Client: The target is a cupin domain-containing protein from Cryobacterium.

Target sequence: METSVGPTTFIPDIIDGTVVEPGRIHHTKVLSSPGVRVVVLTFEAGHILQEHNAPKVLLMQALAGRLLVSANGAVHELTPGALLRLDANVPHSVEAFEESRLMLTLIG

Starting nanobody: QVQLQESGGGLEQPGGSLRLSCATSGVTSNLYSTGWYRQAPGKQRELVATFINGRYKYYADFVEGRFTISRDNAKNTVYLQMNGLRPEDTAVYYCHAKEKIRDIFGARSYWGQGTQVTVSS

Folding the sequences together gives this model.
């Protein structure tokens, strides 16, 4: 985990710090600084992050793999290159269809 | 547990229609998703359409608006209406259900035995 005290933070490879944990979604704390937090969730195929919400604006991006995100009346497929933004407190759930790395950026 | 029984497969011409049914028995209140996968010879099983959390519908891109998923909650039955059938839709179609799990671990999956859909001229 990187806790920034200066004006910049550089992490050369977010995925390198991640761990596939059998039977669990693994949470890797990547970055914590004022107004922004980054976490990576590592999924095995078939894992579900049950419906919940966050009190912050949330950006969701797949660094690897393939996930379905259900939120606000719609289902979105996340693969590398896609971006989903959720307002604070929007309920969402996530299902991985293969080994996946989901980057969550919390803003505010 | 959950038991799934598919019906409605068969032989159809290109452009034709079929309606698949999946009757679900057992404890259905704890399902995260219920829907349809397909597997053509020599290919991996792929998601076609599914209900998620009892209120979201998802369709794979290859469906291109041709298939519609629906349900009859009184009968615990999920349907796949397949219109505009093409030869590439030929596959075994499987009903699939996935449990909600109260923790963050993976959900248990249940599969039907499959129903053959064949589209040929």
């Amino acid at each position: 985990m990187e806790t920034s005290v200066g004006p910049t933070t550089f992490i050369p490879d977010i995925i390198d710090g991640t761990v596939v944990e059998p039977g669990r979604i693994h949470h890797t704390k990547v970055l914590s600084s004022p107004g922004v937090r980054v976490v990576v969730l590592t999924f095995e195929a078939g894992h579900i992050l049950q419906e919940h919400n966050a009190p912050k604006v949330l950006l969701m991006q797949a660094l690897a793999g393939r996930l379905l995100v259900s939120a606000n009346g719609a289902v979105h497929e996340l693969t590398p290159g896609a971006l989903l933004r959720l307002d604070a407190n929007v309920p969402h759930s996530v299902e991985a269809f293969e080994e996946s790395r989901l980057m969550l950026t919390l803003i505010g | 547990q959950v038991q799934l029984q598919e019906s409605g497969g068969g032989l159809e011409q290109p452009g034709g229609s079929l309606r698949l049914s999946c009757a679900t028995s057992g404890v259905t209140s704890n399902l995260y998703s219920t829907g349809w996968y397909r597997q053509a010879p020599g290919k991996q099983r792929e998601l076609v359409a599914t209900f998620i959390n009892g209120r979201y519908k998802y369709y794979a891109d290859f469906v291109e608006g041709r298939f519609t998923i629906s349900r009859d909650n009184a009968k615990n039955t999920v349907y796949l209406q397949m219109n505009g059938l093409r030869p590439e839709d030929t596959a075994v179609y499987y009903c699939h259900a996935k449990e909600k799990i109260r923790d963050i671990f993976g959900a248990r999956s249940y599969w039907g035995q499959g129903t053959q859909v064949t589209v040929s001229s």

Consultant: The structures and binding effects are all computed estimates, untested by experiment.

Client: Numbering sequentially along each chain, the first round is N53R in the binder's CDR2, where N53 hydrogen-bonds to target S93. Can you tell me whether it damages the interface?

Consultant: Yes, binding likely suffers, so the starting design stays. The variant has no reliable modelled placement. Arginine may be too long for this short polar contact.

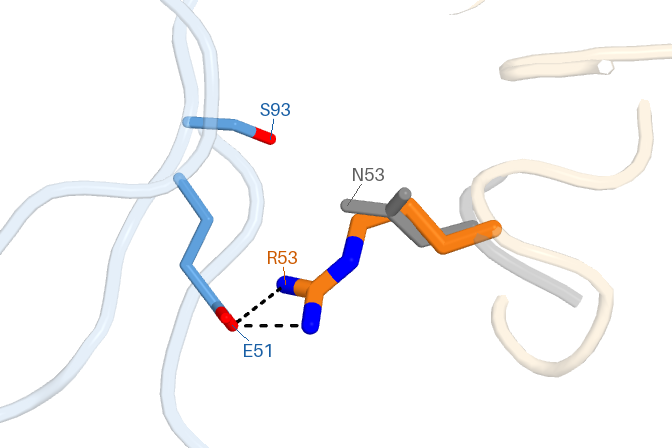
N53R beside target E51 and S93, with the old side chain gray, the new one orange and target residues blue. The close-ups each come from a single predicted structure, whose polar contacts are dashed; some don't hold up in repeat predictions, and the text doesn't count them.

Client: K57 in CDR2 only grazes target V75. Would K57T hurt the binder's grip?

Consultant: No, it is predicted to improve it, and becomes the running best. T57 also just grazes V75, while binder K98 loses its packing against target G46. These contacts don't explain the gain.

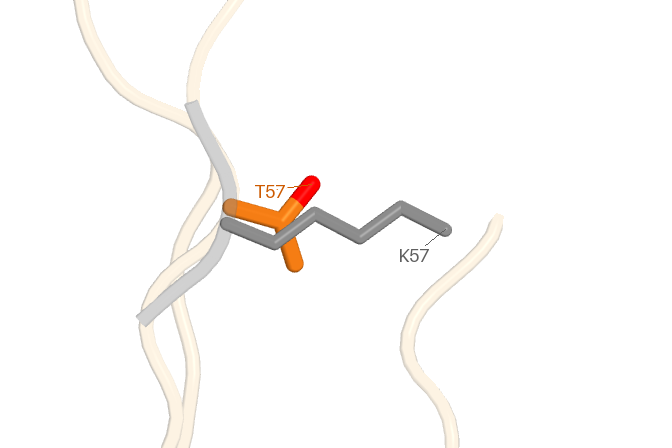
K57T, with no target residue near enough to draw.

Client: D103 in CDR3 brushes target Q50. Tell me whether D103S gains or loses affinity.

Consultant: Neither; predicted affinity is about the same, and the change isn't kept. S103 makes a backbone hydrogen bond with Q50, which apparently adds little.

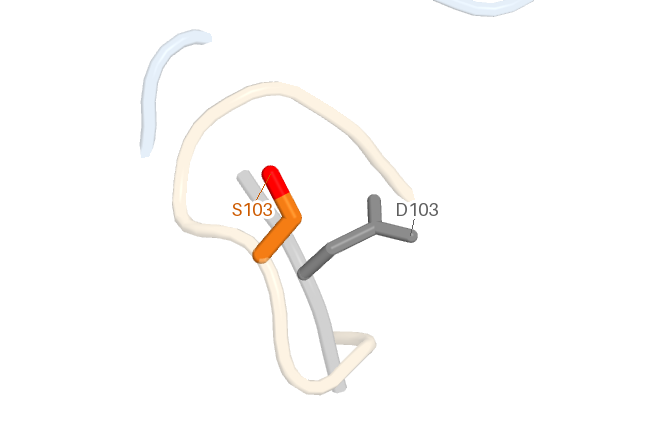
D103S, with no target residue within drawing range.

Client: Y56 in CDR2 lies across target S70, A71, G73, A74 and V75. Should we consider Y56N a downgrade from the running best?

Consultant: Yes, a large predicted downgrade, with no dependable binding arrangement. Small, polar asparagine probably cannot cover this turn of the target as a broad ring does.

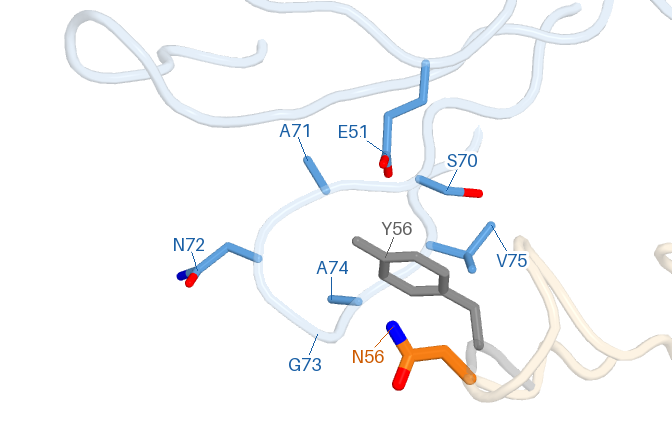
Y56N laid onto the earlier design's pose, with target E51 and S70 through V75.

Client: K98 in CDR3 contacts target I48, forms a salt bridge with E95 and hydrogen-bonds to the G46 backbone. Is K98R expected to enhance or reduce affinity?

Consultant: It is expected to reduce it sharply, and the binder's placement becomes uncertain. The charge is retained, so arginine's bulkier, flat tip may fit poorly where lysine's compact amine sits.

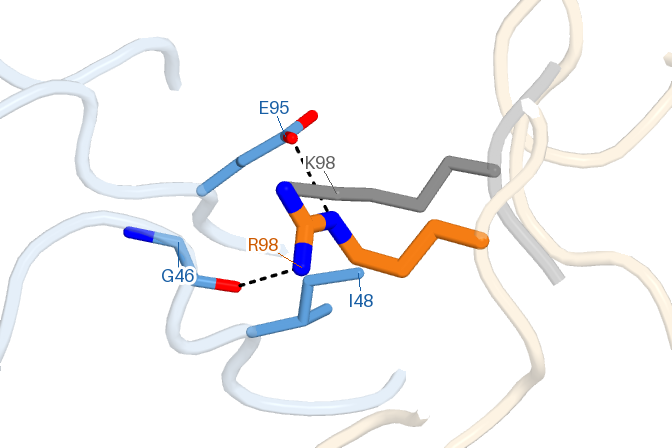
K98R with target G46, I48 and E95.

Client: Does Y56V, replacing the ring over the target's S70 to V75 turn, weaken the interaction?

Consultant: Yes, the modelled interaction weakens, and no trustworthy pose emerges. Valine is hydrophobic but probably too short to span that surface.

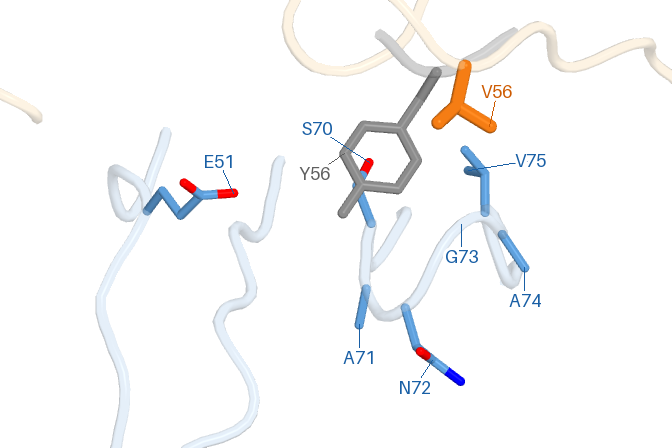
Y56V laid onto the earlier design's pose, with target E51 and S70 through V75.

Client: S33 in CDR1 has no steady contact, and F105 in CDR3 rests against target R24 and I25. Can you tell me whether S33T+F105P damages the interface?

Consultant: No, it is predicted to benefit binding, and both changes join the running best. T33 brushes target E95. P105 keeps the old contacts, adds target G23 and H47, and forms a backbone-to-backbone hydrogen bond with target I48. Binder K98 and I101 lose their hydrogen bonds to target G46 and Q50, respectively. Proline may hold the loop in a complementary shape, though neither change can be credited alone.

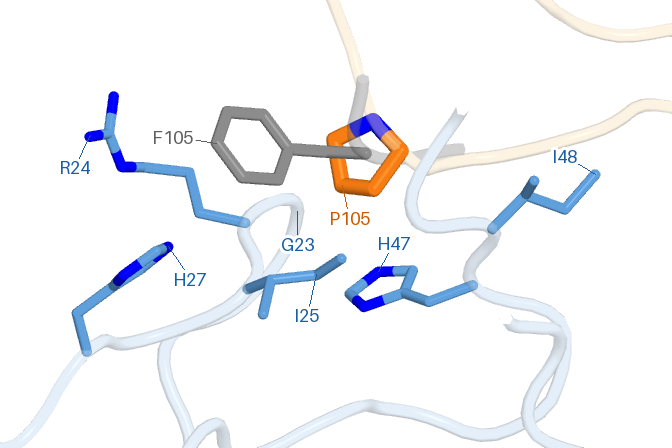
F105P with target G23, R24, I25, H27, H47 and I48.

Client: I52 in CDR2 sits against target V75. Would I52F hurt the grip?

Consultant: Yes, predicted binding is far weaker, with no convincing placement. The ring is probably too bulky for the space beside V75.

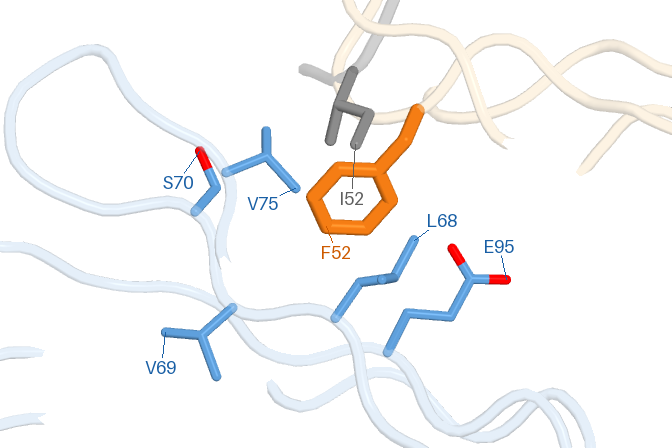
I52F with target L68, V69, S70, V75 and E95.

Client: I104 in CDR3 makes no lasting target contact. Tell me whether I104T gains or loses affinity.

Consultant: It gains predicted affinity and becomes the running best. T104 has no lasting contact either, but binder K98 regains its hydrogen bond and packing with target G46. The benefit may therefore be indirect, through the loop's shape.

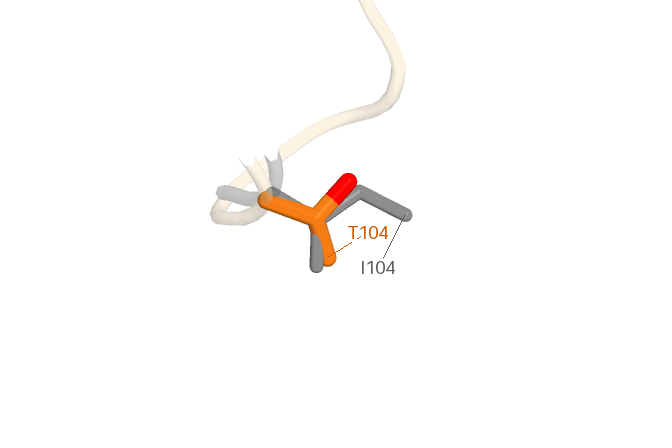
I104T, with no target residue close enough to show.

Client: In CDR2, R55 forms a salt bridge with target E51, while Y56 covers its turn and now also hydrogen-bonds to the target's N72 backbone. Is R55K+Y56F a downgrade?

Consultant: Yes, a large one in the predictions. K55 keeps the salt bridge and F56 keeps the packing, but the N72 bond disappears with the hydroxyl. That loss may contribute, as may lysine's shorter reach; this round cannot separate them.

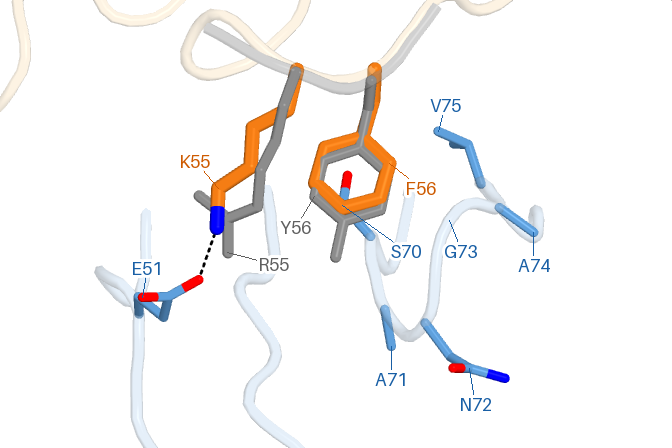
R55K+Y56F with target E51 and S70 through V75.

Client: A107 in CDR3 lightly contacts target G46 and I48. Is A107G expected to enhance or reduce affinity?

Consultant: It is expected to enhance it, and is carried forward. G107 has no steady contact, binder K98 loses its packing with target G46, and binder D61 comes near the like-charged target E77. None of that explains the gain, though glycine might ease backbone strain.

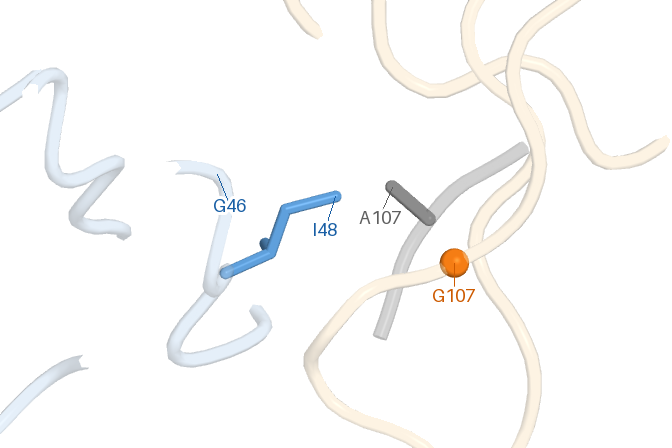
A107G with target G46 and I48.

Client: Binder K98 still engages target I48, E95 and the G46 backbone. Does K98R weaken the interaction in this newer design?

Consultant: Yes, the computed interaction weakens greatly, again without a reliable pose. The same result in two backgrounds suggests that the site needs lysine's shape.

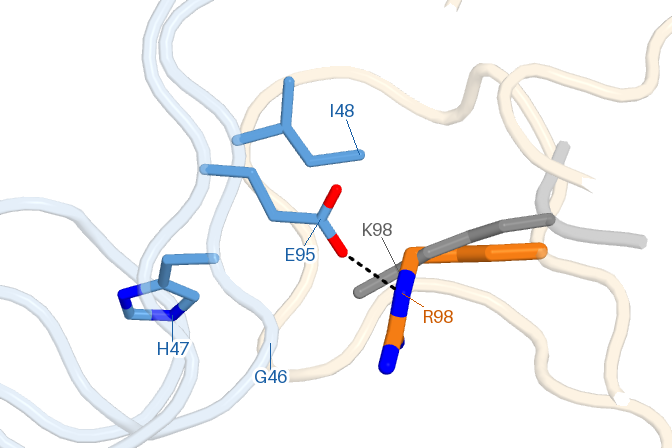
K98R with target G46, H47, I48 and E95.

Client: Binder P105 nestles against target G23, R24, I25 and H47, with a backbone bond to I48. Can you tell me whether P105R damages the interface?

Consultant: Yes, binding is predicted to suffer badly. R105 trades those contacts for a backbone hydrogen bond with target G23, and binder K100 loses contact with target Q50. A long, charged side chain probably cannot reproduce proline's compact fit.

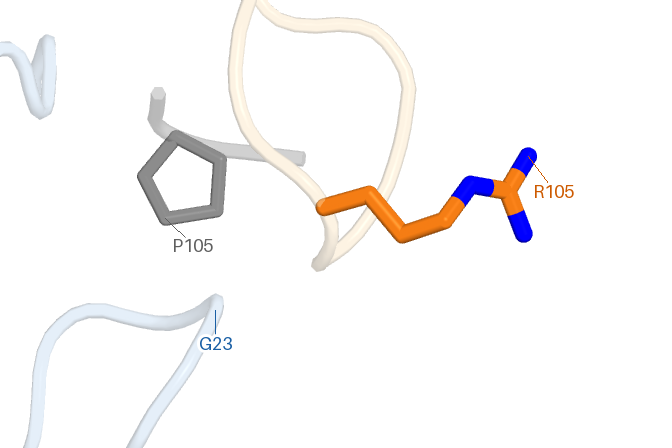
P105R with target G23, the old binder laid onto the new pose.

Client: Would I52K, changing the binder's isoleucine against target V75, hurt the grip?

Consultant: Yes, it would greatly weaken modelled binding, and the pose is unresolved. Burying a charge against a nonpolar valine is probably costly.

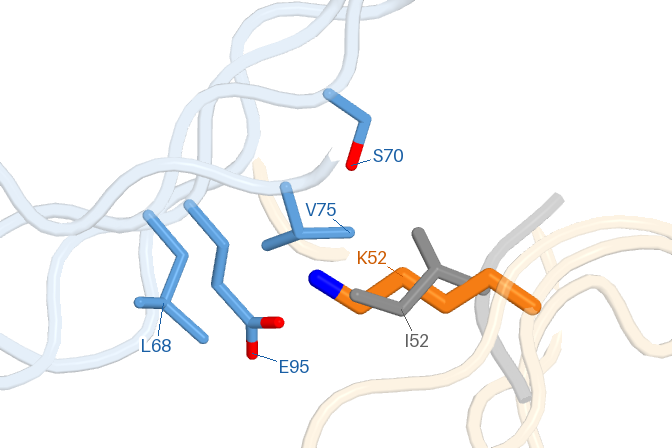
I52K laid onto the earlier design's pose, with target L68, S70, V75 and E95.

Client: At that same contact with target V75, does I52V gain or lose affinity?

Consultant: It loses predicted affinity. V52 still meets V75, but binder Y56 loses its bond to target N72 and its contact with A74. Isoleucine's extra carbon may help position the tyrosine.

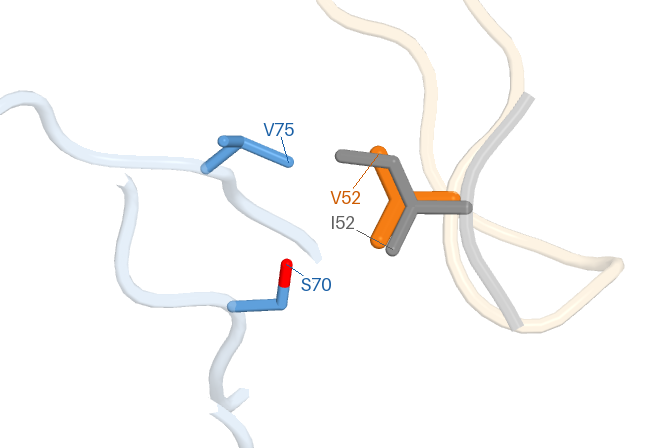
I52V with target S70 and V75.

Client: Binder Y56 covers the target's turn and bonds to N72, while I101 in CDR3 has a backbone hydrogen bond with target Q50. Should we consider Y56L+I101L a downgrade?

Consultant: Yes, a predicted downgrade. L101 keeps its bond, but L56 reaches only target S70, G73 and V75. Binder R55 loses its salt bridge, although binder N53 regains a hydrogen bond to target S93. Reduced coverage at position 56 is a plausible cause, but the changes aren't separated.

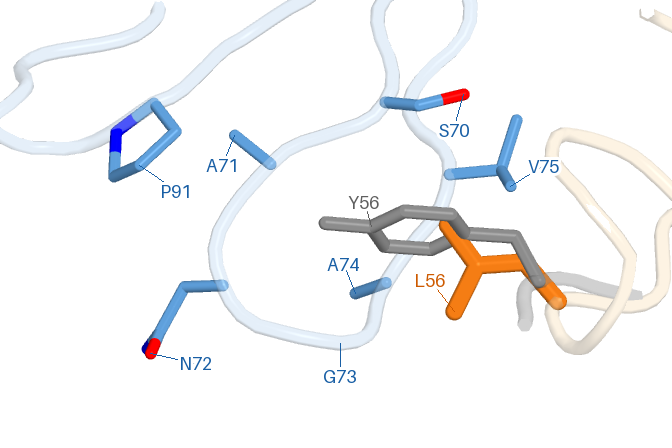
Y56L with target S70 through V75 and P91.

Client: Binder R55 pairs with target E51 in the running best. Does R55F weaken the interaction?

Consultant: Yes, the predicted interaction is far weaker. F55 finds no stable contact, so the salt bridge seems to be lost without compensation.

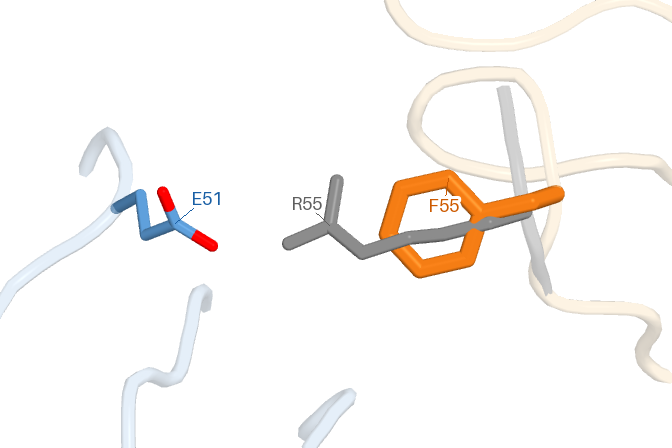
R55F with target E51.

Client: Which design is best overall?

Consultant: The one carrying S33T+K57T+I104T+F105P+A107G. It is predicted to bind far better than the start, with a confidently modelled interface.

Final sequence: QVQLQESGGGLEQPGGSLRLSCATSGVTSNLYTTGWYRQAPGKQRELVATFINGRYTYYADFVEGRFTISRDNAKNTVYLQMNGLRPEDTAVYYCHAKEKIRDTPGGRSYWGQGTQVTVSS

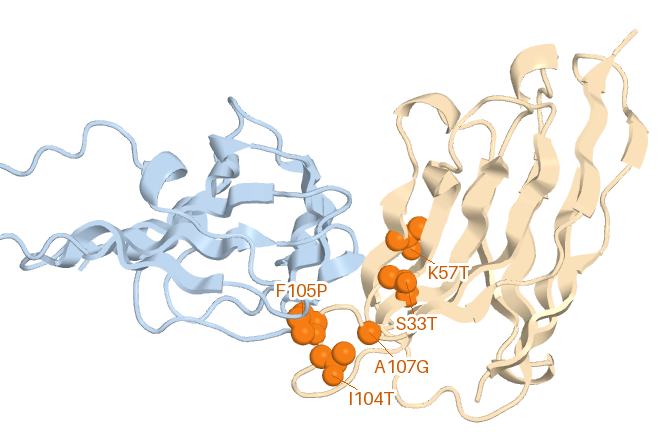
The final complex, with the target pale blue, the binder pale orange and side chains that differ from the start as orange spheres.

Client: What does this target want from a binder?

Consultant: In CDR2, the predictions favor a medium-sized hydrophobic I52 against target V75, a positive R55 facing target E51, and Y56 with its ring over the turn and its hydroxyl available to the target's N72 backbone. In CDR3, they favor lysine at 98, linking target E95 and G46, and a compact proline at 105 against target G23 to I25 and H47. Threonine at 57 and 104 and glycine at 107 are also favored, despite little direct contact.

Binder Y32 meets target I48, S93 and E95, binder Y58 meets target L68 and V75, and framework L47 meets target F97, but no round tests their importance.

The predictions argue against arginine at 53, 98 or 105, a bulkier, smaller or charged residue at 52, losing the ring at 56, and losing the charge at 55. Even conservative swaps such as K98R or R55K+Y56F fare poorly, suggesting that these contacts depend on precise geometry as well as chemical class.